A binder for the small subunit of nitrite reductase [NAD(P)H] from Pseudomonadota faces a chemically mixed surface, where hydrophobic side chains lie among charges and exposed backbone. It has to cover the greasy parts while compensating the polar groups that it strips of water. Every structure and outcome here is a computed prediction, not a measurement.

The target sequence is: MSSWNEVVALENIPVLGSRVFRTADQDIAIFRTRDDSVFALHNSCPHKGGVLSEGIVHGHKVTCPLHNWVINLEDGEAQGADEGHAACFETKVEAGIVFINL

The starting minibinder, 64 residues forming a long loop and three helices, is: GPDPDDPDPYLPPGSSLAEVLAARIERDARDPAWLRLLERRIEQEADEDMRALRRAYRAWRRRQ

Predicted starting complex, target first:
Amino acid sequence: MSSWNEVVALENIPVLGSRVFRTADQDIAIFRTRDDSVFALHNSCPHKGGVLSEGIVHGHKVTCPLHNWVINLEDGEAQGADEGHAACFETKVEAGIVFINL
Amino acid sequence: GPDPDDPDPYLPPGSSLAEVLAARIERDARDPAWLRLLERRIEQEADEDMRALRRAYRAWRRRQ
Repeated sequence: MSSWNEVVALENIPVLGSRVFRTADQDIAIFRTRDDSVFALHNSCPHKGGVLSEGIVHGHKVTCPLHNWVINLEDGEAQGADEGHAACFETKVEAGIVFINL
Repeated sequence: GPDPDDPDPYLPPGSSLAEVLAARIERDARDPAWLRLLERRIEQEADEDMRALRRAYRAWRRRQ
């Protein structure tokens, strides 16, 4: 079953950066963009498992540190000529607190 | 890479993007892997956020 999980205050996620929410099953990267949108992806690049939270956030994208794949934060899809998908999770911000639906 | 569990340095409300990125680089450049990734990428992307990061990196570099 899925449910909303409190993760972190928005102000504690670095602008153009991320925080990692670790569960028993997986690590989830929670990204904050310059316009304060929040996105949650499984913390592994679909190419060869680069750690997305260690990548560089720009626009609504993150560039994976391992082989420079660009992943769209809105849907987890690799961009350009690359093909791949990182699982994404719904997010919300309420009273300055970020929640994810797992 | 940068420790994603560390909170950002305190910045006052209304800080500019340049100030935010400068503070981030001051913290994160301690990680050599993060620094190598940044140095590889700042010349390859043309979007506005990446150009701002390049400018912040160059300013930081001049202070080293």

Each design changes the reference, meaning the best binder so far, and is compared with it.

The first design is E48S/D49P, in helix 3. Both original carboxylates form salt bridges with target R34, and D49 also contacts target L16 and H58 and hydrogen-bonds to the backbone of target G59. Introduced together, these changes are predicted to impair binding. The variant cannot be placed reliably on the target. Lost charge pairing is a plausible cause, though proline could also disturb the helix.

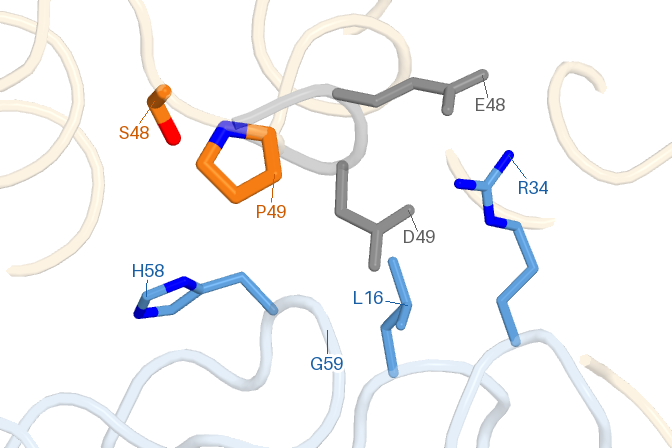
E48S/D49P laid onto the reference pose by target L16, R34, H58 and G59, with old side chains gray, new ones orange and target residues blue. Throughout, dashed lines are the polar contacts of just the one model drawn; some don't hold up in repeat predictions, and the text doesn't count them.

G1N/E45L alters two loop residues, which graze target E54 and H58 respectively. With this pair, predicted binding is essentially unaffected. N1 brushes target R19 and L45 rests against target H58, but the added contact apparently buys little, and neither change is kept.

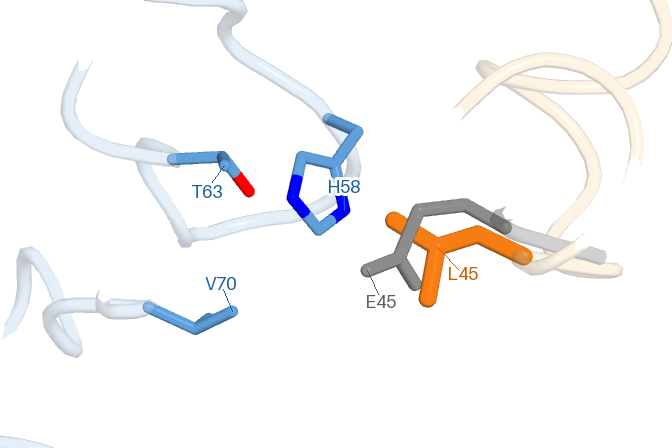
E45L with target H58, T63 and V70.

E48W replaces only the helix 3 glutamate that pairs with target R34. This change weakens modelled binding. No dependable pose emerges, but with binder D49 still present, the result suggests that the second carboxylate is useful, or that an indole fits poorly here.

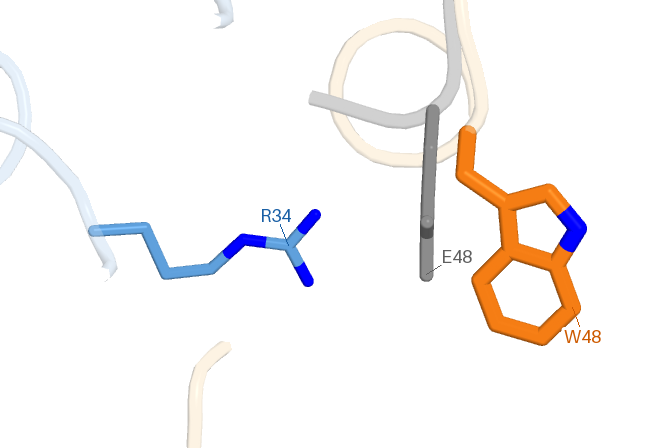
E48W laid onto the reference pose beside target R34.

R24I, in helix 1, replaces an arginine that hydrogen-bonds to the backbone of target L16. The predicted effect is weaker binding. The variant's position on the target is uncertain, but an isoleucine side chain cannot donate that hydrogen bond, which may explain the loss.

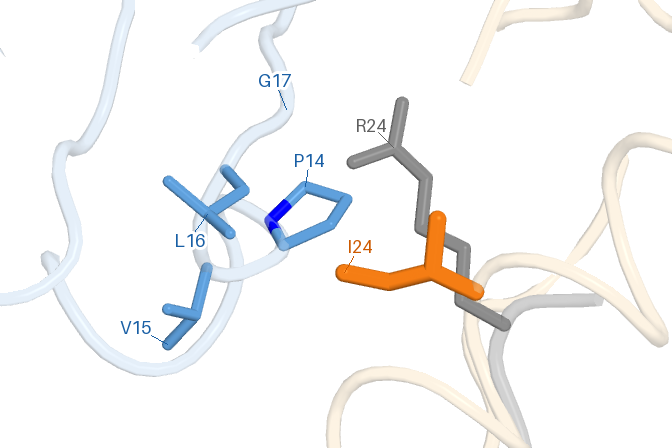
R24I with target P14, V15, L16 and G17.

R24W puts a large aromatic in place of the same donor to target L16. Binding is expected to decrease relative to the reference. Again the pose is unresolved. Tryptophan does carry an NH, but its rigid ring probably cannot present it as arginine's flexible chain presents the guanidinium.

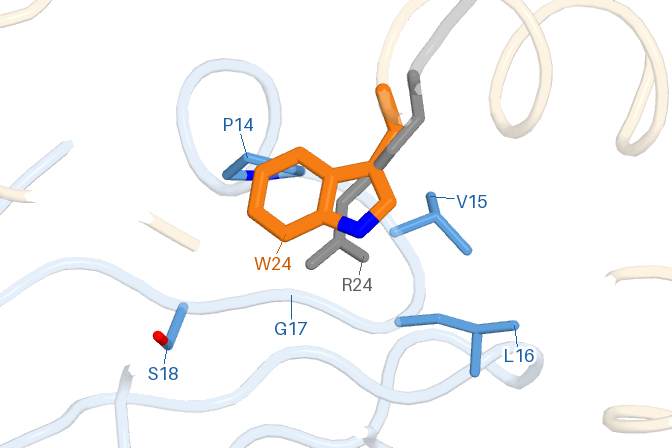
R24W with target P14, V15, L16, G17 and S18.

R41L changes a helix 2 arginine that lies against target T63. In this binder, it is predicted to improve binding. Leucine keeps that contact and adds target I56, which binder L37 and L38 already touch, so it probably extends a hydrophobic cluster. The gain comes despite binder D31 now sitting near the like charge of target E54. This design becomes the reference.

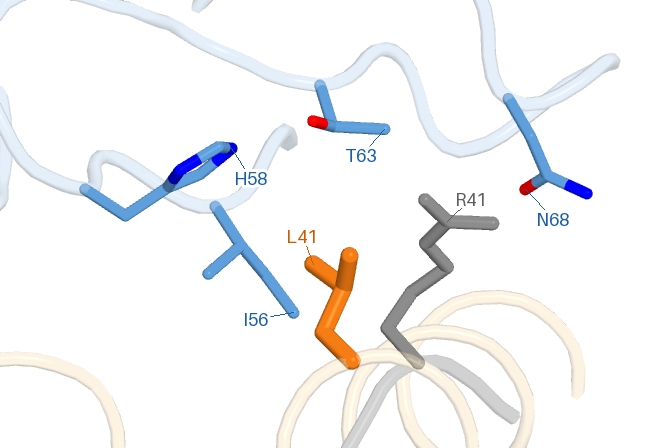
R41L with target I56, H58, T63 and N68.

P7D/Y10V falls in the long loop, where P7 skims target R19 and Y10 has no lasting contact. Here predicted binding improves, and both changes are carried forward. D7 still only skims R19, whereas V10 settles against target N12 and P14. Binder D3 and D6 also gain contacts along target R19 and V20, including a hydrogen bond to the V20 backbone. The compact valine may let the loop lie closer, although this pair alone cannot assign the credit.

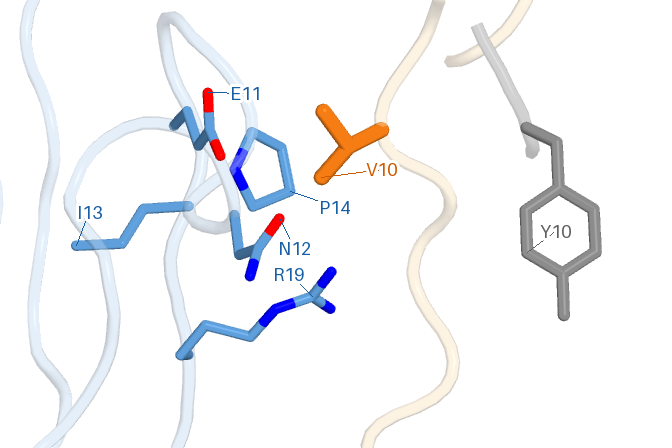
Y10V, with the old binder laid onto the new pose, by target E11, N12, I13, P14 and R19.

D28R reverses the charge of a helix 1 residue with no stable partner on the target. The change strengthens computed binding and joins the reference. R28 hydrogen-bonds to the backbone of target S53, and a cation plausibly suits the neighbourhood of target E54 better than an acid does. The binder's loop also shifts: D8 gains contact with target P14, while the first three residues lose contacts with target V20, F21 and R22.

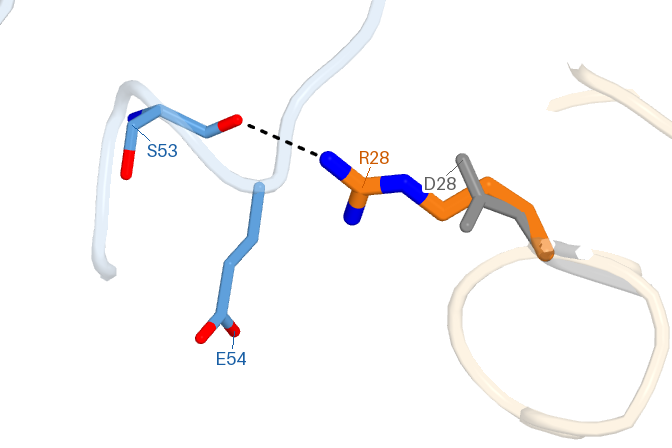
D28R with target S53 and E54.

P2I/L37Y changes a loop proline that now makes no steady contact and a helix 2 leucine touching target I56, P65 and N68. The expected result is binding that is neither stronger nor weaker, so the reference stands. Yet Y37 spreads over target G55, I56, T63, C64 and P65, hydrogen-bonding to the I56 and T63 backbones. I2 meets target V7, V8 and F21, and the binder's N-terminus regains its backbone pairing, while binder E48 loses its packing against target R34. The contacts do not explain why so much new interface yields no gain.

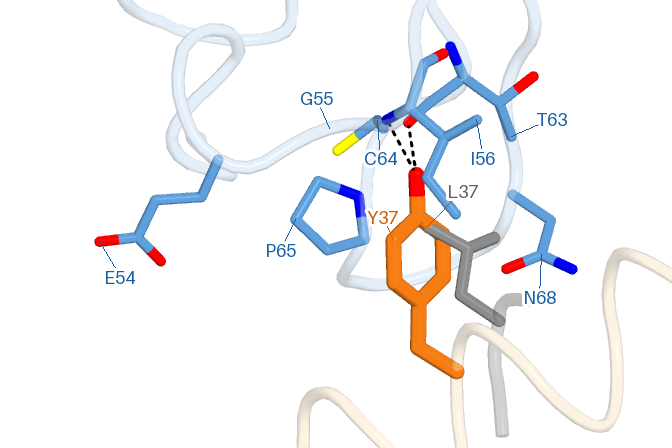
L37Y with target E54, G55, I56, T63, C64, P65 and N68.

L17Y/L21E replaces two helix 1 leucines, the first lying against target R34 and the second just reaching target L16. With these changes, predicted binding falls sharply. Y17 contacts target V15 and R34, E21 remains at the edge of L16, and binder R28 gains contacts with target E54. A carboxylate beside a hydrophobic side chain could be costly, as could a bulkier ring by R34, but the two effects cannot be separated.

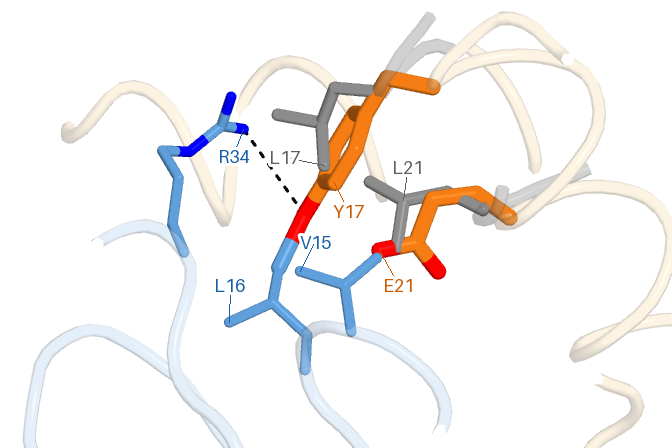
L17Y/L21E with target V15, L16 and R34.

L17D/D49R alters two neighbours of target R34, the helix 1 leucine that leans on it and the helix 3 aspartate that pairs with it. Together they are predicted to impair binding severely. There is no trustworthy pose to inspect. In the reference geometry, R49 would bring positive charge up to the target arginine and D17 would remove nonpolar cover, so either could contribute.

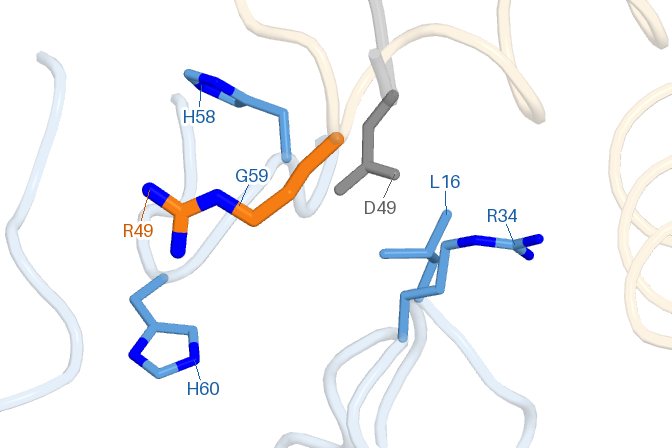
D49R with target L16, R34, H58, G59 and H60.

D7P restores the original loop proline in place of an aspartate that grazes target R19. Predicted binding is about the same, and the reference keeps D7. Proline makes fuller contact with R19, binder V10 and R28 add contacts with target I13 and E54 respectively, and binder D8 loses target P14. Since position 7 accepts either residue, the earlier gain from P7D/Y10V probably belongs to the valine.

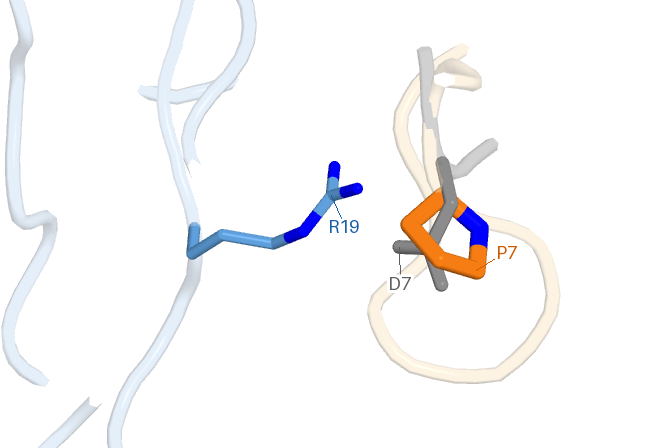
D7P with target R19.

G1E/L21F changes the binder's first residue, which has no regular contact, and the helix 1 leucine at the fringe of target L16. The pair weakens modelled binding. E1 remains unengaged, while binder F21 now lies against L16. Elsewhere, binder R28 and L41 gain contacts, but binder D31 approaches target E54. That repulsion might offset the extra packing, though neither change can be blamed individually.

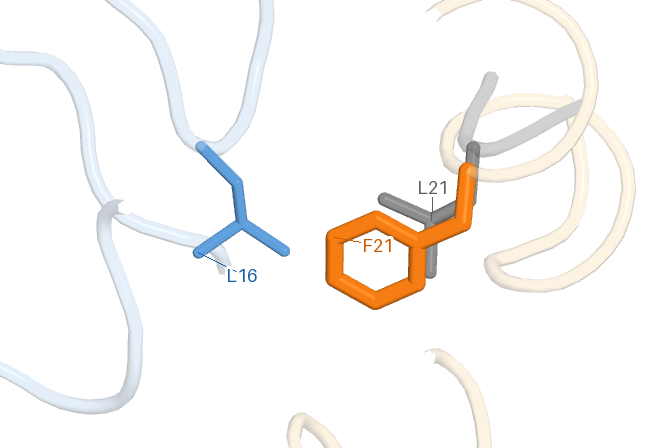
L21F with target L16.

V10F enlarges the loop valine seated on target N12 and P14. Its predicted effect is to make binding weaker. The ring keeps N12 but loses P14, binder L17 comes away from target R34, and binder D31 again nears target E54. Together with the original tyrosine's lack of steady contact, this suggests that aromatic rings are too bulky to seat well here.

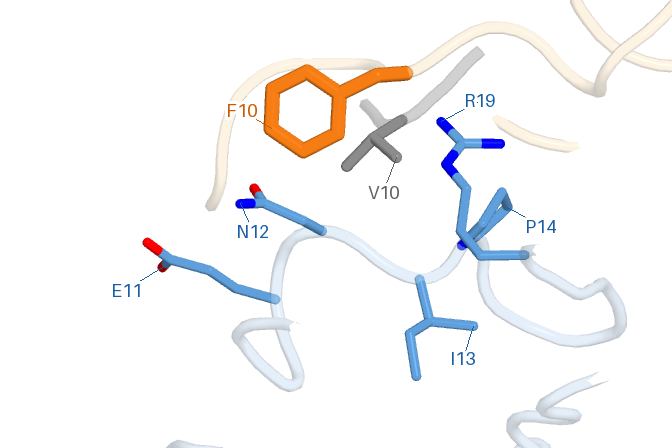
V10F with target E11, N12, I13, P14 and R19.

D49L replaces the helix 3 aspartate that bridges to target R34, hydrogen-bonds to the backbone of target G59 and touches target L16 and H58. Binding is expected to drop far below that of the reference. Leucine preserves the contacts with L16 and H58 but makes neither polar interaction, and binder E48 also loses its packing against R34. As the two side chains are similarly branched, the carboxylate itself appears to be what matters.

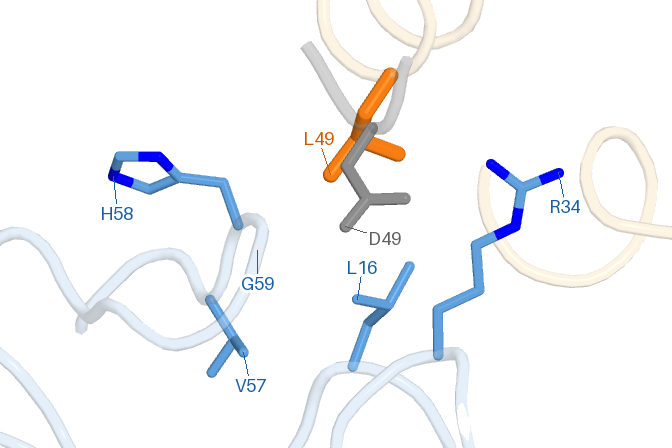
D49L with target L16, R34, V57, H58 and G59.

R24K swaps one cation for another in helix 1, where the arginine now hydrogen-bonds to the backbones of both target V15 and L16. In this binder, the swap is predicted to impair binding. Lysine keeps only the bond to L16. Charge alone therefore seems insufficient, probably because a broad guanidinium can span neighbouring carbonyls more readily than an amine can.

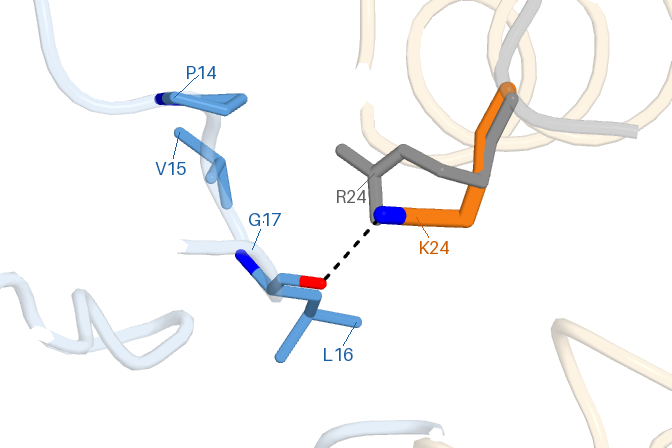
R24K with target P14, V15, L16 and G17.

P9D puts an acid in place of a loop proline that lightly brushes target P14. With this change, predicted binding is essentially unaffected, and the reference keeps the proline. Aspartate makes the same marginal contact, while binder L41 picks up target T63. The position probably lies too far out on the rim for this swap to matter.

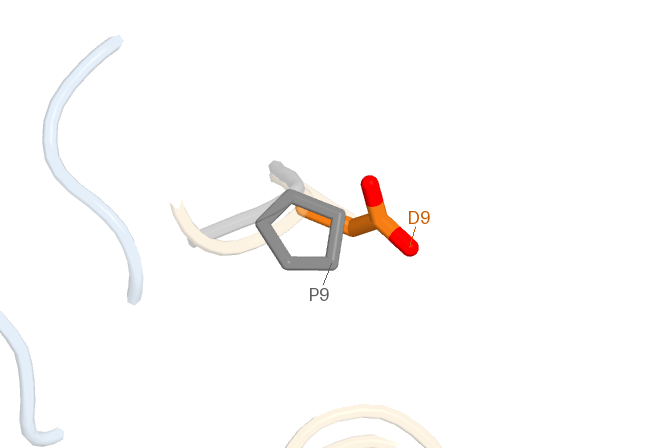
P9D, with no target residue near enough to be drawn.

R24I is now made in the current reference, replacing the helix 1 donor to the backbones of target V15 and L16. The change greatly weakens modelled binding. Isoleucine makes only glancing contact with those residues, and new packing by binder V20, L21 and L41 does not compensate. Every replacement tried at position 24 is consistent with a need for arginine's reach and hydrogen-bonding geometry.

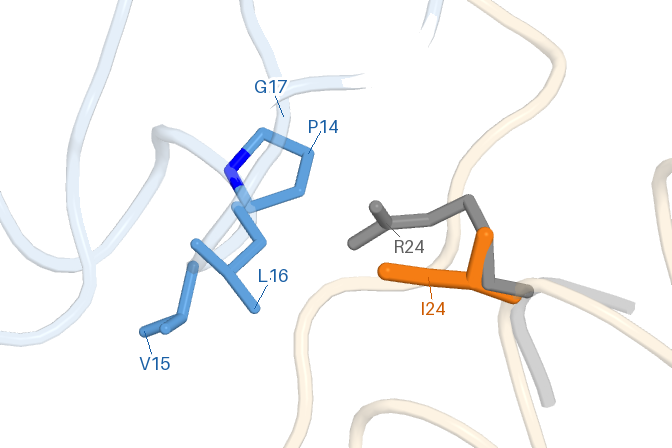
R24I with target P14, V15, L16 and G17.

The best design of the series carries P7D/Y10V/D28R/R41L. It is predicted to bind far better than the starting binder, and its interface is modelled with confidence.

Its sequence is: GPDPDDDDPVLPPGSSLAEVLAARIERRARDPAWLRLLERLIEQEADEDMRALRRAYRAWRRRQ

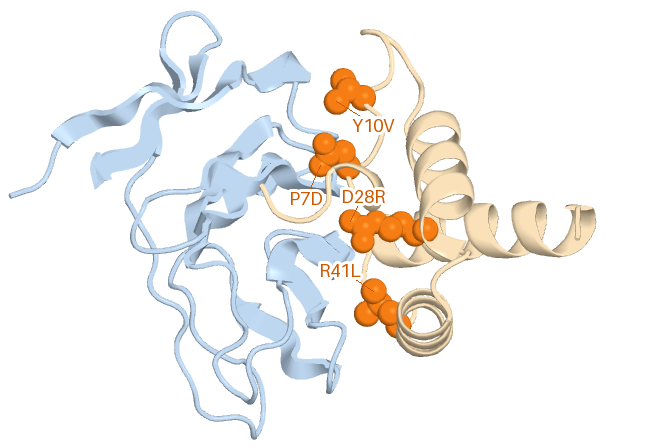
The whole final complex, with the target pale blue, the binder pale orange and the side chains changed by P7D/Y10V/D28R/R41L as orange spheres.

The predictions favor a binder with two precise polar anchors. One is arginine at position 24, donating hydrogen bonds to the backbone of target V15 and L16. The other is aspartate at 49, pairing with target R34 and reaching the backbone of target G59, supported by glutamate at 48. Alongside these, target I56 seems to want nonpolar cover, which binder W34, L37, L38 and L41 supply, though only the leucine at 41 is tested on its own. Arginine is preferred to aspartate at 28, beside target S53 and E54, and a compact valine is preferred to an aromatic ring at 10, against target N12 and P14.

The same predictions argue against trading either anchor for hydrophobic bulk, or even replacing the arginine at 24 with lysine. The binder's leucines at 17 and 21 are best left in place, with the caveat that they are only ever changed in pairs. Loop positions 7 and 9 accept either proline or aspartate, and the added contacts at 2, 37 and 45 bring no net gain in the combinations tried. In these models, matching the chemistry of each patch counts for more than simply enlarging the interface.